A tryptophan in a helix near the C-terminus offers a broad aromatic surface on the target, a putative PIN-family toxin component of a toxin-antitoxin system from the Patescibacteria group.

Target sequence: MLKAVLDTNVLINGVQDEASYSFRIIKAVIEGKITAVVNRQLQQENRLKTSELIKDQGYKEFLENYYYKTEFIKRYSHENVVEWDEEDNKLIAAALDGGAKFVVTEDRDLLFLGEHKGIRMVTPQEFWRYYQENEEGASSDWQDWMKNLIGK

Starting minibinder, 91 residues: SEDELNEQFSEVFKALKEVVSEEVLRELIERYHELQDRLDELPKKFFKVKRSGKGVEEGLEEIAEEYFSIIDELHELLEEAIRVLEEELAQ

Co-folded model of the target and the binder:
Amino acid sequence: MLKAVLDTNVLINGVQDEASYSFRIIKAVIEGKITAVVNRQLQQENRLKTSELIKDQGYKEFLENYYYKTEFIKRYSHENVVEWDEEDNKLIAAALDGGAKFVVTEDRDLLFLGEHKGIRMVTPQEFWRYYQENEEGASSDWQDWMKNLIGK
Amino acid sequence: SEDELNEQFSEVFKALKEVVSEEVLRELIERYHELQDRLDELPKKFFKVKRSGKGVEEGLEEIAEEYFSIIDELHELLEEAIRVLEEELAQ
């Protein structure tokens, strides 16, 4: 099962756009198909910012289901990969401590970094495509077959 | 493409949220999710058919037919959502 750390903005933007890849990822976490890893600091930030920014009661309930399904990691390691951005370092630290191979983010500085200690920084779209190809038996053959099927 | 459809749905749902009731919007969104769930199952069906080694051509044909049927249903839903939006804006 894939493990990932989700950037707080992926949660905020994802629940408010039900046609987004971020929404599908959050829903997959709720359904137990993807493991979202959090440590104490990330969990506190997630809850604070979603509480401030999400007012719709249905979306609040959706997020509570998400929080219930997250894998909580008690360890907290310090990472100093991005010297000017402690928030980005928190995401990387959570991934290392939780054994997640992905940080899902829209943050351009993290995406530019690309990879750190085997942890890949990816967009929601990139992560969703990887999940489809590698989860429950999906393969790259599916994408090739689809290209031929639609004539591209 | 699938991505282009999703972008159009995102735009239409955002616009509808401003002009229709939550009940109308939710009904359209839930139908969108049902169709997306069917699409998300197709890679799993593809793998199972390929692993079986028997009836592969028939199984792949069924998946292709299901894919195009779902895409047609998504286009119809998008057209319906756009019509609802246009009617509300026309007053």

That tryptophan, target Trp142, lies with Trp145, Met146, Leu149 and Ile150 in a hydrophobic patch that meets binder helices 2 and 3. A more polar stretch, from target Asp17 to Lys27, meets helices 1 and 2. All structures and changes in binding come from computation, not measurement. Every mutation is in the binder and is made on the running best, initially the starting design.

## Trial 1: Positions 10, 43, 44 and 47

With Ser10Asp, Pro43Ile, Lys44Glu and Phe47Leu, the binder likely ranks far below the running best. Originally, Ser10 hydrogen-bonds to target Asp17, Pro43 rests on target Trp142, Lys44 lies near target Lys33 and Phe47 touches target Gly137. Asp10 might repel the target aspartate, but the variant has no reliable pose and no single mutation can be blamed.

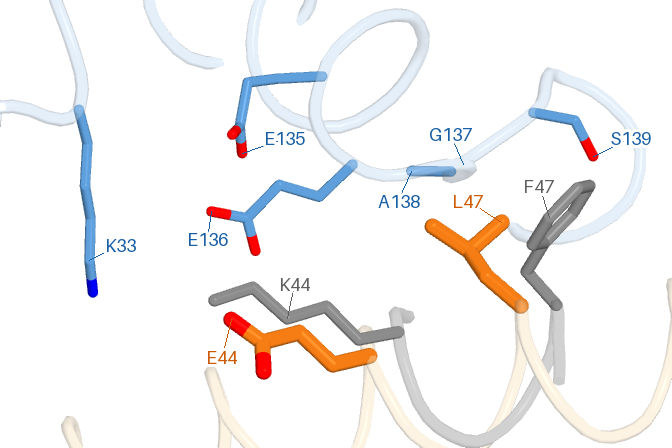
Lys44Glu and Phe47Leu near target Lys33 and Glu135 to Ser139, overlaid on the earlier pose, with old side chains gray, new ones orange and target residues blue. In every panel, a dashed line is a polar contact in that particular model; the text follows the consensus of the predictions, so the two can differ.

## Trial 2: Position 33

His33Phe is predicted to weaken binding greatly. In helix 2, His33 hydrogen-bonds to target Glu18 and lies against both that residue and target Phe23. Phenylalanine keeps a ring but cannot make the bond, which may explain why no convincing complex emerges.

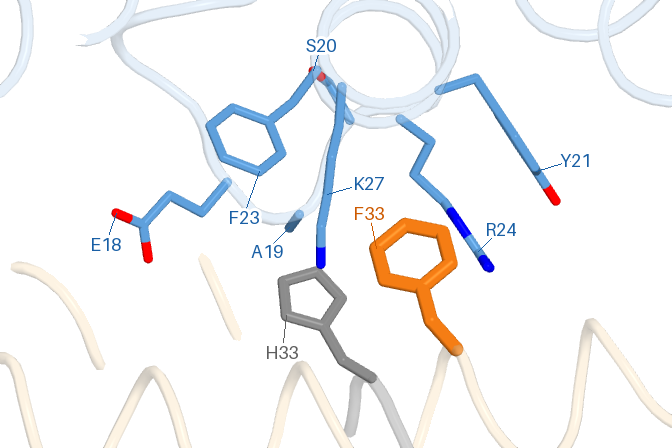
His33Phe beside target Glu18, Phe23 and Arg24.

## Trial 3: Position 9

There is reason to expect that Phe9Glu makes binding much weaker. Phe9, in helix 1, only grazes target Ala19, too little to explain the loss of a dependable pose. The new charge may disturb the binder's own helix packing.

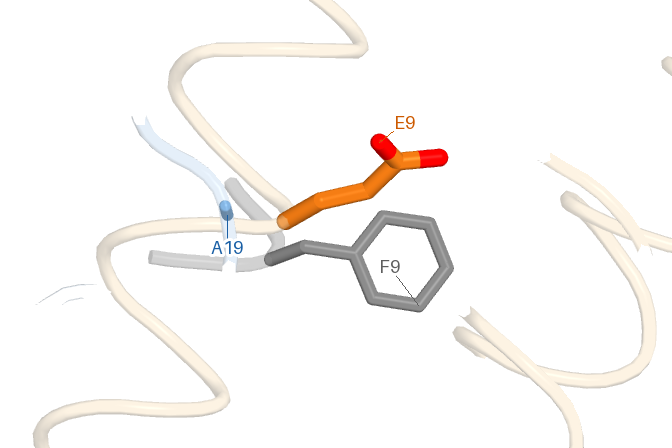
Phe9Glu near target Ala19, overlaid on the earlier pose.

## Trial 4: Positions 6, 40, 47 and 67

With Asn6Trp, Asp40Tyr, Phe47Asn and Tyr67Phe, binding is expected to fall sharply relative to the running best. Asn6 and Asp40 only brush the target, both near its Arg24, while Phe47 meets target Gly137 and Tyr67 covers target Met146 and Ile150. Two large new rings could crowd the interface, but the pose is uncertain and the effects cannot be separated.

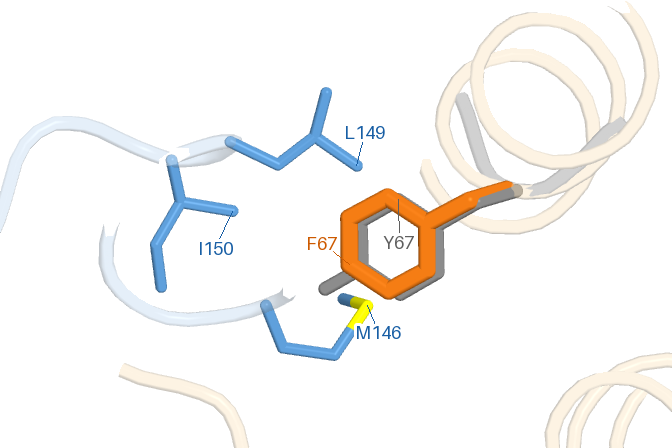
Tyr67Phe near target Met146, Leu149 and Ile150, overlaid on the earlier pose.

## Trial 5: Position 43

The predicted affinity of the Pro43Phe variant comes out behind the running best. Like proline, the new ring in helix 2 touches target Trp142, and it also reaches target Gln132, Glu136, Ala138 and Ser139. The extra contact brings no benefit, perhaps because a bulky ring fits poorly among these mostly polar neighbors.

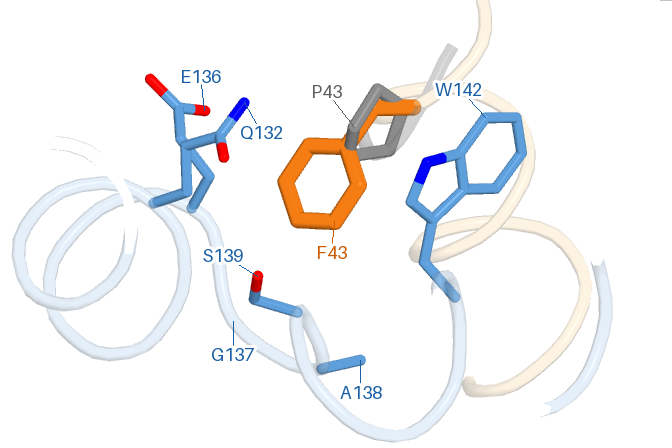
Pro43Phe among target Gln132, Glu136, Ser139 and Trp142.

## Trial 6: Position 68

With Phe68Met, the binder likely ranks alongside the running best, which is retained. Either side chain packs from helix 3 against target Leu149, suggesting that a flexible hydrophobic group can stand in for the ring. Binder Tyr67 gains contact with the same leucine, while Gln36 loses its hydrogen bond to target Arg24.

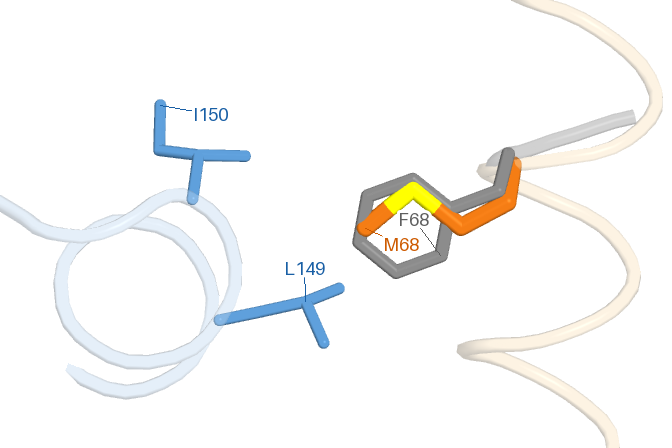
Phe68Met beside target Leu149 and Ile150.

## Trial 7: Position 43

Pro43Ile is predicted to improve binding greatly, and the variant becomes the running best. Isoleucine keeps the contact with target Trp142 and adds target Gln132. Binder Leu42 and Phe46 leave that tryptophan, while hydrogen bonds form from Glu2 to target Gln143 and from Asn6 and Tyr32 to target Arg24.

A compact branched side chain probably fits better than phenylalanine, and removing proline may also regularize helix 2. The same mutation appears in trial 1, where its companions evidently mask its value.

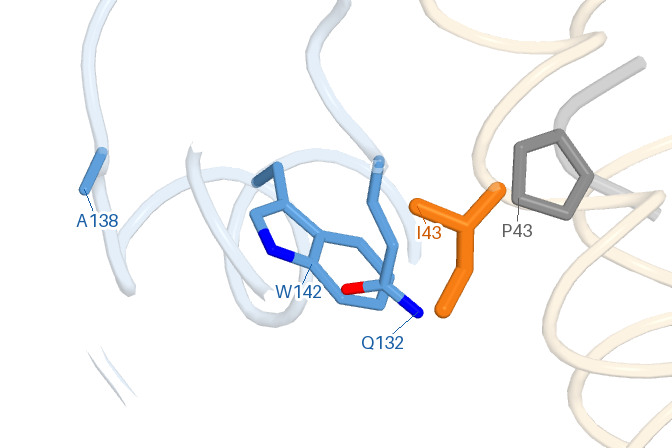
Pro43Ile beside target Gln132, Ala138 and Trp142.

## Trial 8: Positions 6, 40, 46 and 61

There is reason to expect that Asn6Gln, Asp40Ala, Phe46Asp and Glu61Arg together make binding much weaker. In the running best, Asn6 hydrogen-bonds to target Arg24, Asp40 engages target Trp128 and Gln132, Phe46 lies on target Trp145 and Met146, and Glu61 touches target Leu149. The variant cannot be placed with confidence. A charge facing the hydrophobic patch and the loss of the Asp40 carboxylate are both plausible costs.

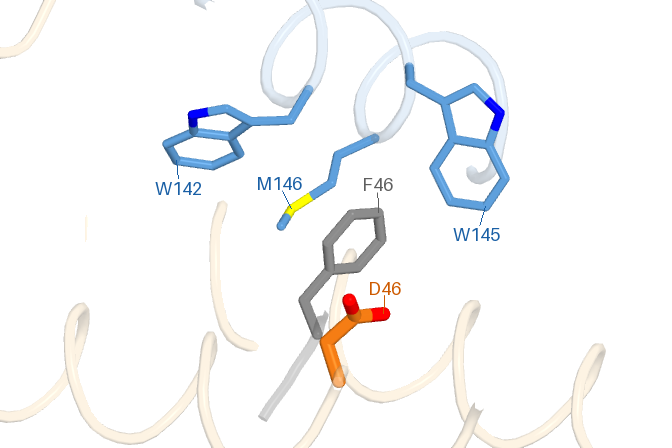
Phe46Asp near target Trp142, Trp145 and Met146, overlaid on the earlier pose.

## Trial 9: Positions 2, 29, 32 and 41

Once Glu2Trp, Ile29Val, Tyr32Asp and Glu41Asp are introduced, binding is expected to drop far below the running best. The original residues contact target Gln143, Glu18, Ala19 with Arg24, and Lys33, respectively. Three of the replacements shorten side chains on helix 2 and may no longer reach, although no trustworthy pose is available to check this.

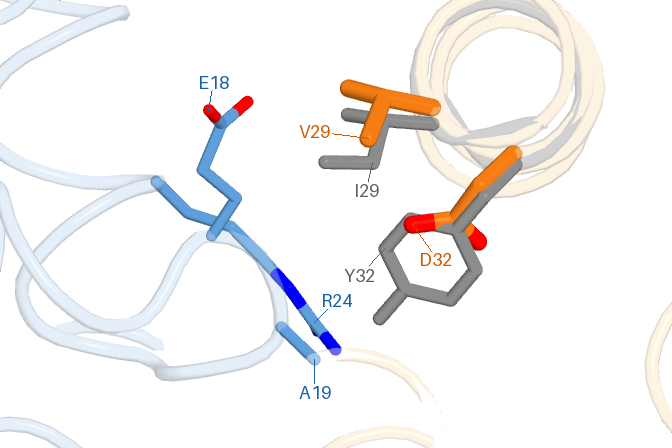
Tyr32Asp and Ile29Val near target Glu18, Ala19 and Arg24, overlaid on the earlier pose.

## Trial 10: Position 41

The predicted affinity of the Glu41Asp variant falls behind the running best. Glu41 forms a salt bridge with target Lys33, whereas the shorter aspartate makes no lasting contact, suggesting that reach matters as well as charge. Binder Lys14 gains a salt bridge with target Asp17, but Glu2, Asp40 and Phe46 lose contacts with target Gln143, Trp128 and Met146, respectively.

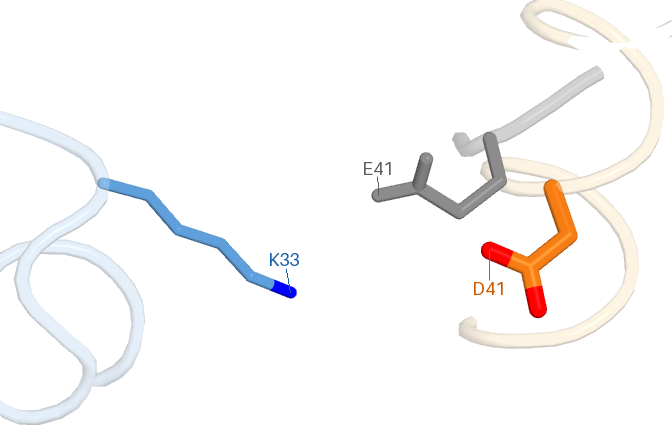
Glu41Asp near target Lys33.

## Trial 11: Position 43

With Ile43Lys, the binder likely ranks far below the running best. Lysine still touches target Trp142 but gives up target Gln132, and the salt bridge between binder Asp37 and target Lys27 disappears. A flexible, charged side chain seems a poor substitute for isoleucine's compact hydrocarbon surface.

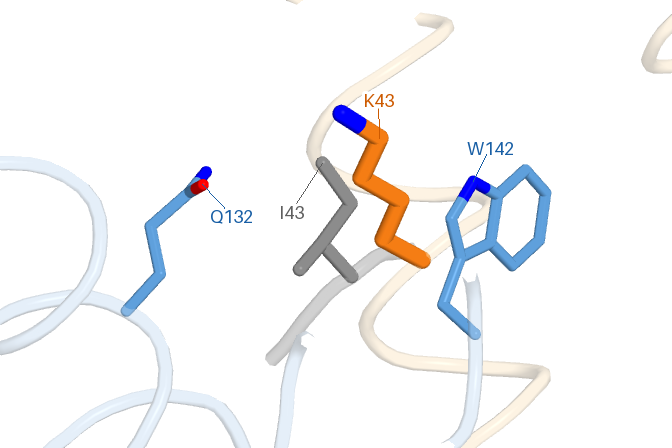
Ile43Lys beside target Gln132 and Trp142.

## Trial 12: Positions 17, 44, 46 and 68

Lys17Arg, Lys44Phe, Phe46Leu and Phe68Gln together are predicted to weaken binding greatly. Position 17 trades its salt bridge with target Asp56 for one with target Glu18, which loses its bridge to binder Arg26. Phe44 touches target Tyr131 without lysine's hydrogen bond, and Leu46 stays on the hydrophobic patch. Phe68, which in the running best spans target Met146, Lys147, Ile150 and Lys152, gives way to a glutamine that only skims Ile150. Any of these losses could contribute.

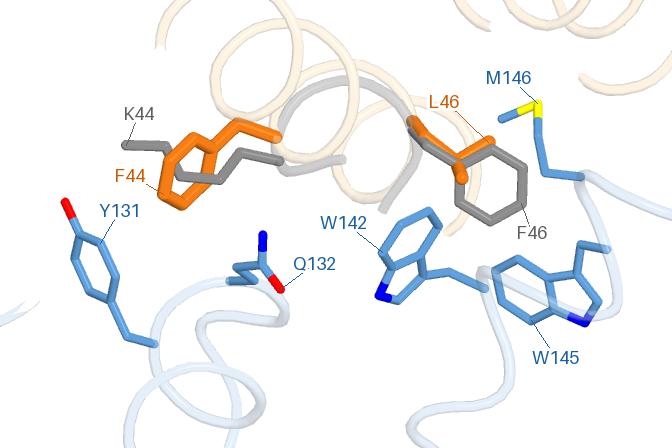
Phe46Leu and Lys44Phe among target Tyr131, Gln132, Trp142, Trp145 and Met146.

## Trial 13: Positions 6, 51, 62 and 68

There is reason to expect that Asn6Val, Arg51Lys, Glu62Ala and Phe68Tyr make binding stronger, and all four carry into the new running best. Val6 exchanges a hydrogen bond to target Arg24 for packing on target Tyr21. Lys51 lacks arginine's salt bridge with target Glu136, and position 62 has no persistent contact in either form. Tyr68 keeps a ring on target Met146, Lys147 and Ile150.

Elsewhere, binder Asp40 pairs with target Arg24, while Phe13 and Tyr32 gain contacts with target Ala19. The Glu41 bridge to target Lys33 is lost, so it appears dispensable here. No one mutation can be credited.

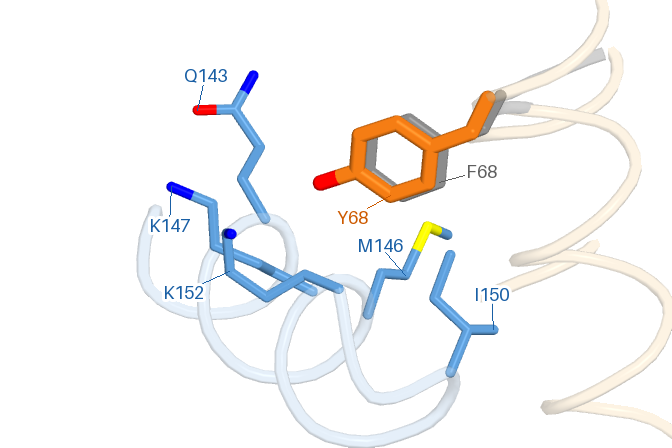
Phe68Tyr beside target Met146, Lys147 and Ile150.

## Trial 14: Positions 40, 46, 63 and 65

With Asp40Asn, Phe46Arg, Ile63Lys and Glu65Lys in place, binding is expected to decrease relative to the running best. Neutral Asn40 loses the salt bridge with target Arg24 and the hydrogen bond to target Gln132. Arg46 leaves target Trp145 and Met146, and Lys65 leaves target Ile150. Lys63 newly reaches target Trp142, apparently too little to offset these losses.

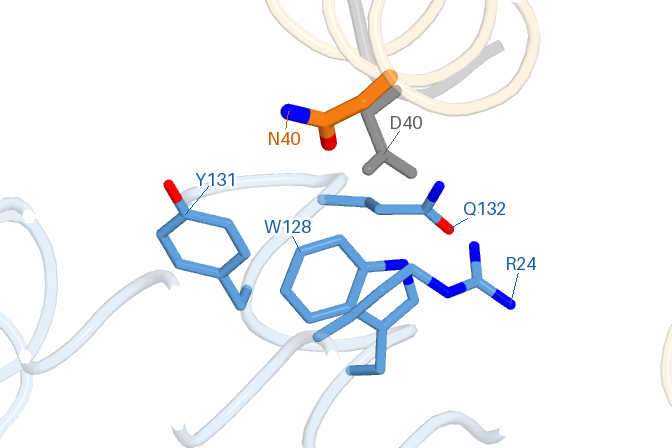
Asp40Asn near target Arg24, Trp128, Tyr131 and Gln132.

## Trial 15: Positions 14, 26, 51 and 64

The predicted affinity of the Lys14His, Arg26Asn, Lys51Gln and Ala64Trp variant comes out far behind the running best. His14 and Gln51 gain hydrogen bonds to the target's Gln16 backbone and Glu136, respectively. Asn26 loses the salt bridge with target Glu18, and the hydrogen bond from binder His33 shifts to that glutamate's backbone. Where alanine touches only target Met146, Trp64 also reaches target Gln143, Lys147 and Ile150, and binder Tyr68 loses the methionine. Crowding and a weaker hold on Glu18 may both contribute.

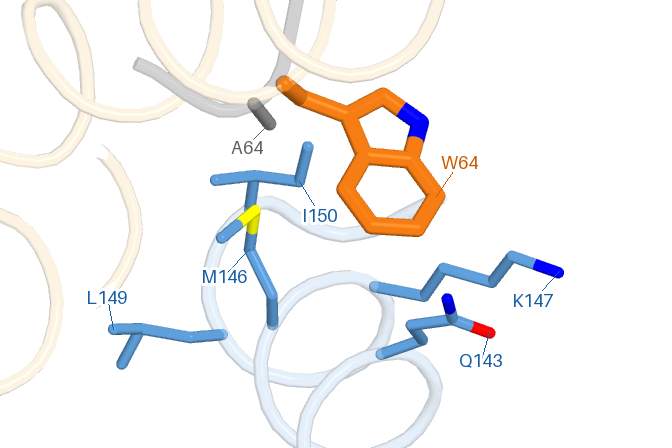
Ala64Trp among target Gln143, Met146, Lys147 and Ile150.

## Trial 16: Position 44

With Lys44Phe alone, the binder likely ranks far below the running best. Lys44 lies along target Tyr131 and hydrogen-bonds to it, whereas phenylalanine meets target Glu136 instead. Binder Tyr68 also loses target Met146 and Lys147. The same bond is absent in trial 12, supporting the inference that this position needs a polar tip.

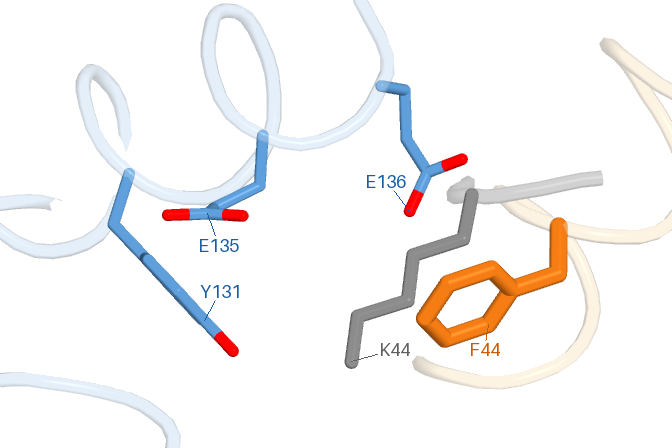
Lys44Phe near target Tyr131, Glu135 and Glu136.

## What the predictions favor

The best design overall comes from trial 13 and carries Asn6Val, Pro43Ile, Arg51Lys, Glu62Ala and Phe68Tyr. It has a confidently modelled interface and is predicted to bind far better than the start.

Final sequence: SEDELVEQFSEVFKALKEVVSEEVLRELIERYHELQDRLDELIKKFFKVKKSGKGVEEGLEAIAEEYYSIIDELHELLEEAIRVLEEELAQ

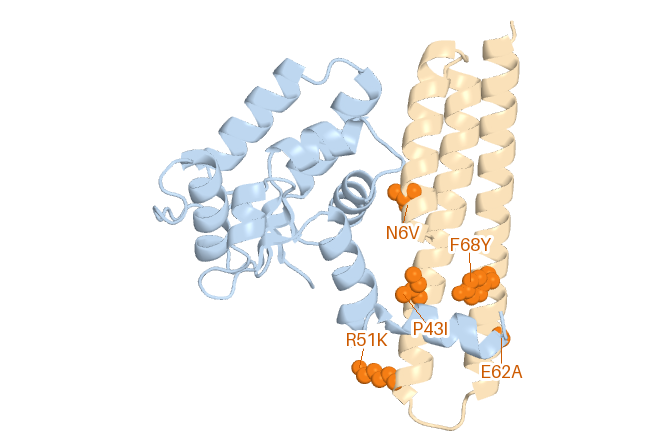
The final complex, with the target pale blue, the binder pale orange and side chains that differ from the start as orange spheres.

On the target's hydrophobic patch, the predictions favor a compact, branched side chain at binder position 43, against Trp142 and Gln132. Binder Phe46, Phe47, Leu60, Ala64, Tyr67 and Tyr68 cover the surrounding surface. Position 68 accepts methionine in the starting design, and tyrosine there is part of the best combination.

The polar contacts appear to need matched partners. Binder His33 and Arg26 hold target Glu18, Asp37 pairs with target Lys27, Asp40 links target Arg24 and Gln132, and Lys44 bonds to target Tyr131. From helix 1, Asp3 engages target Tyr21, Gln125 and Arg129, and Ser10 bonds to target Asp17.

Single mutations argue against phenylalanine at binder positions 33, 43 and 44, lysine at 43, glutamate at 9 and aspartate at 41. Combined mutations suggest, less firmly, avoiding charge at 46, bulk at 64, glutamine at 68, and loss of charge at 26 or 40. Overall, the predictions favor well-fitted hydrophobic packing and intact polar pairs over simply touching more of the target.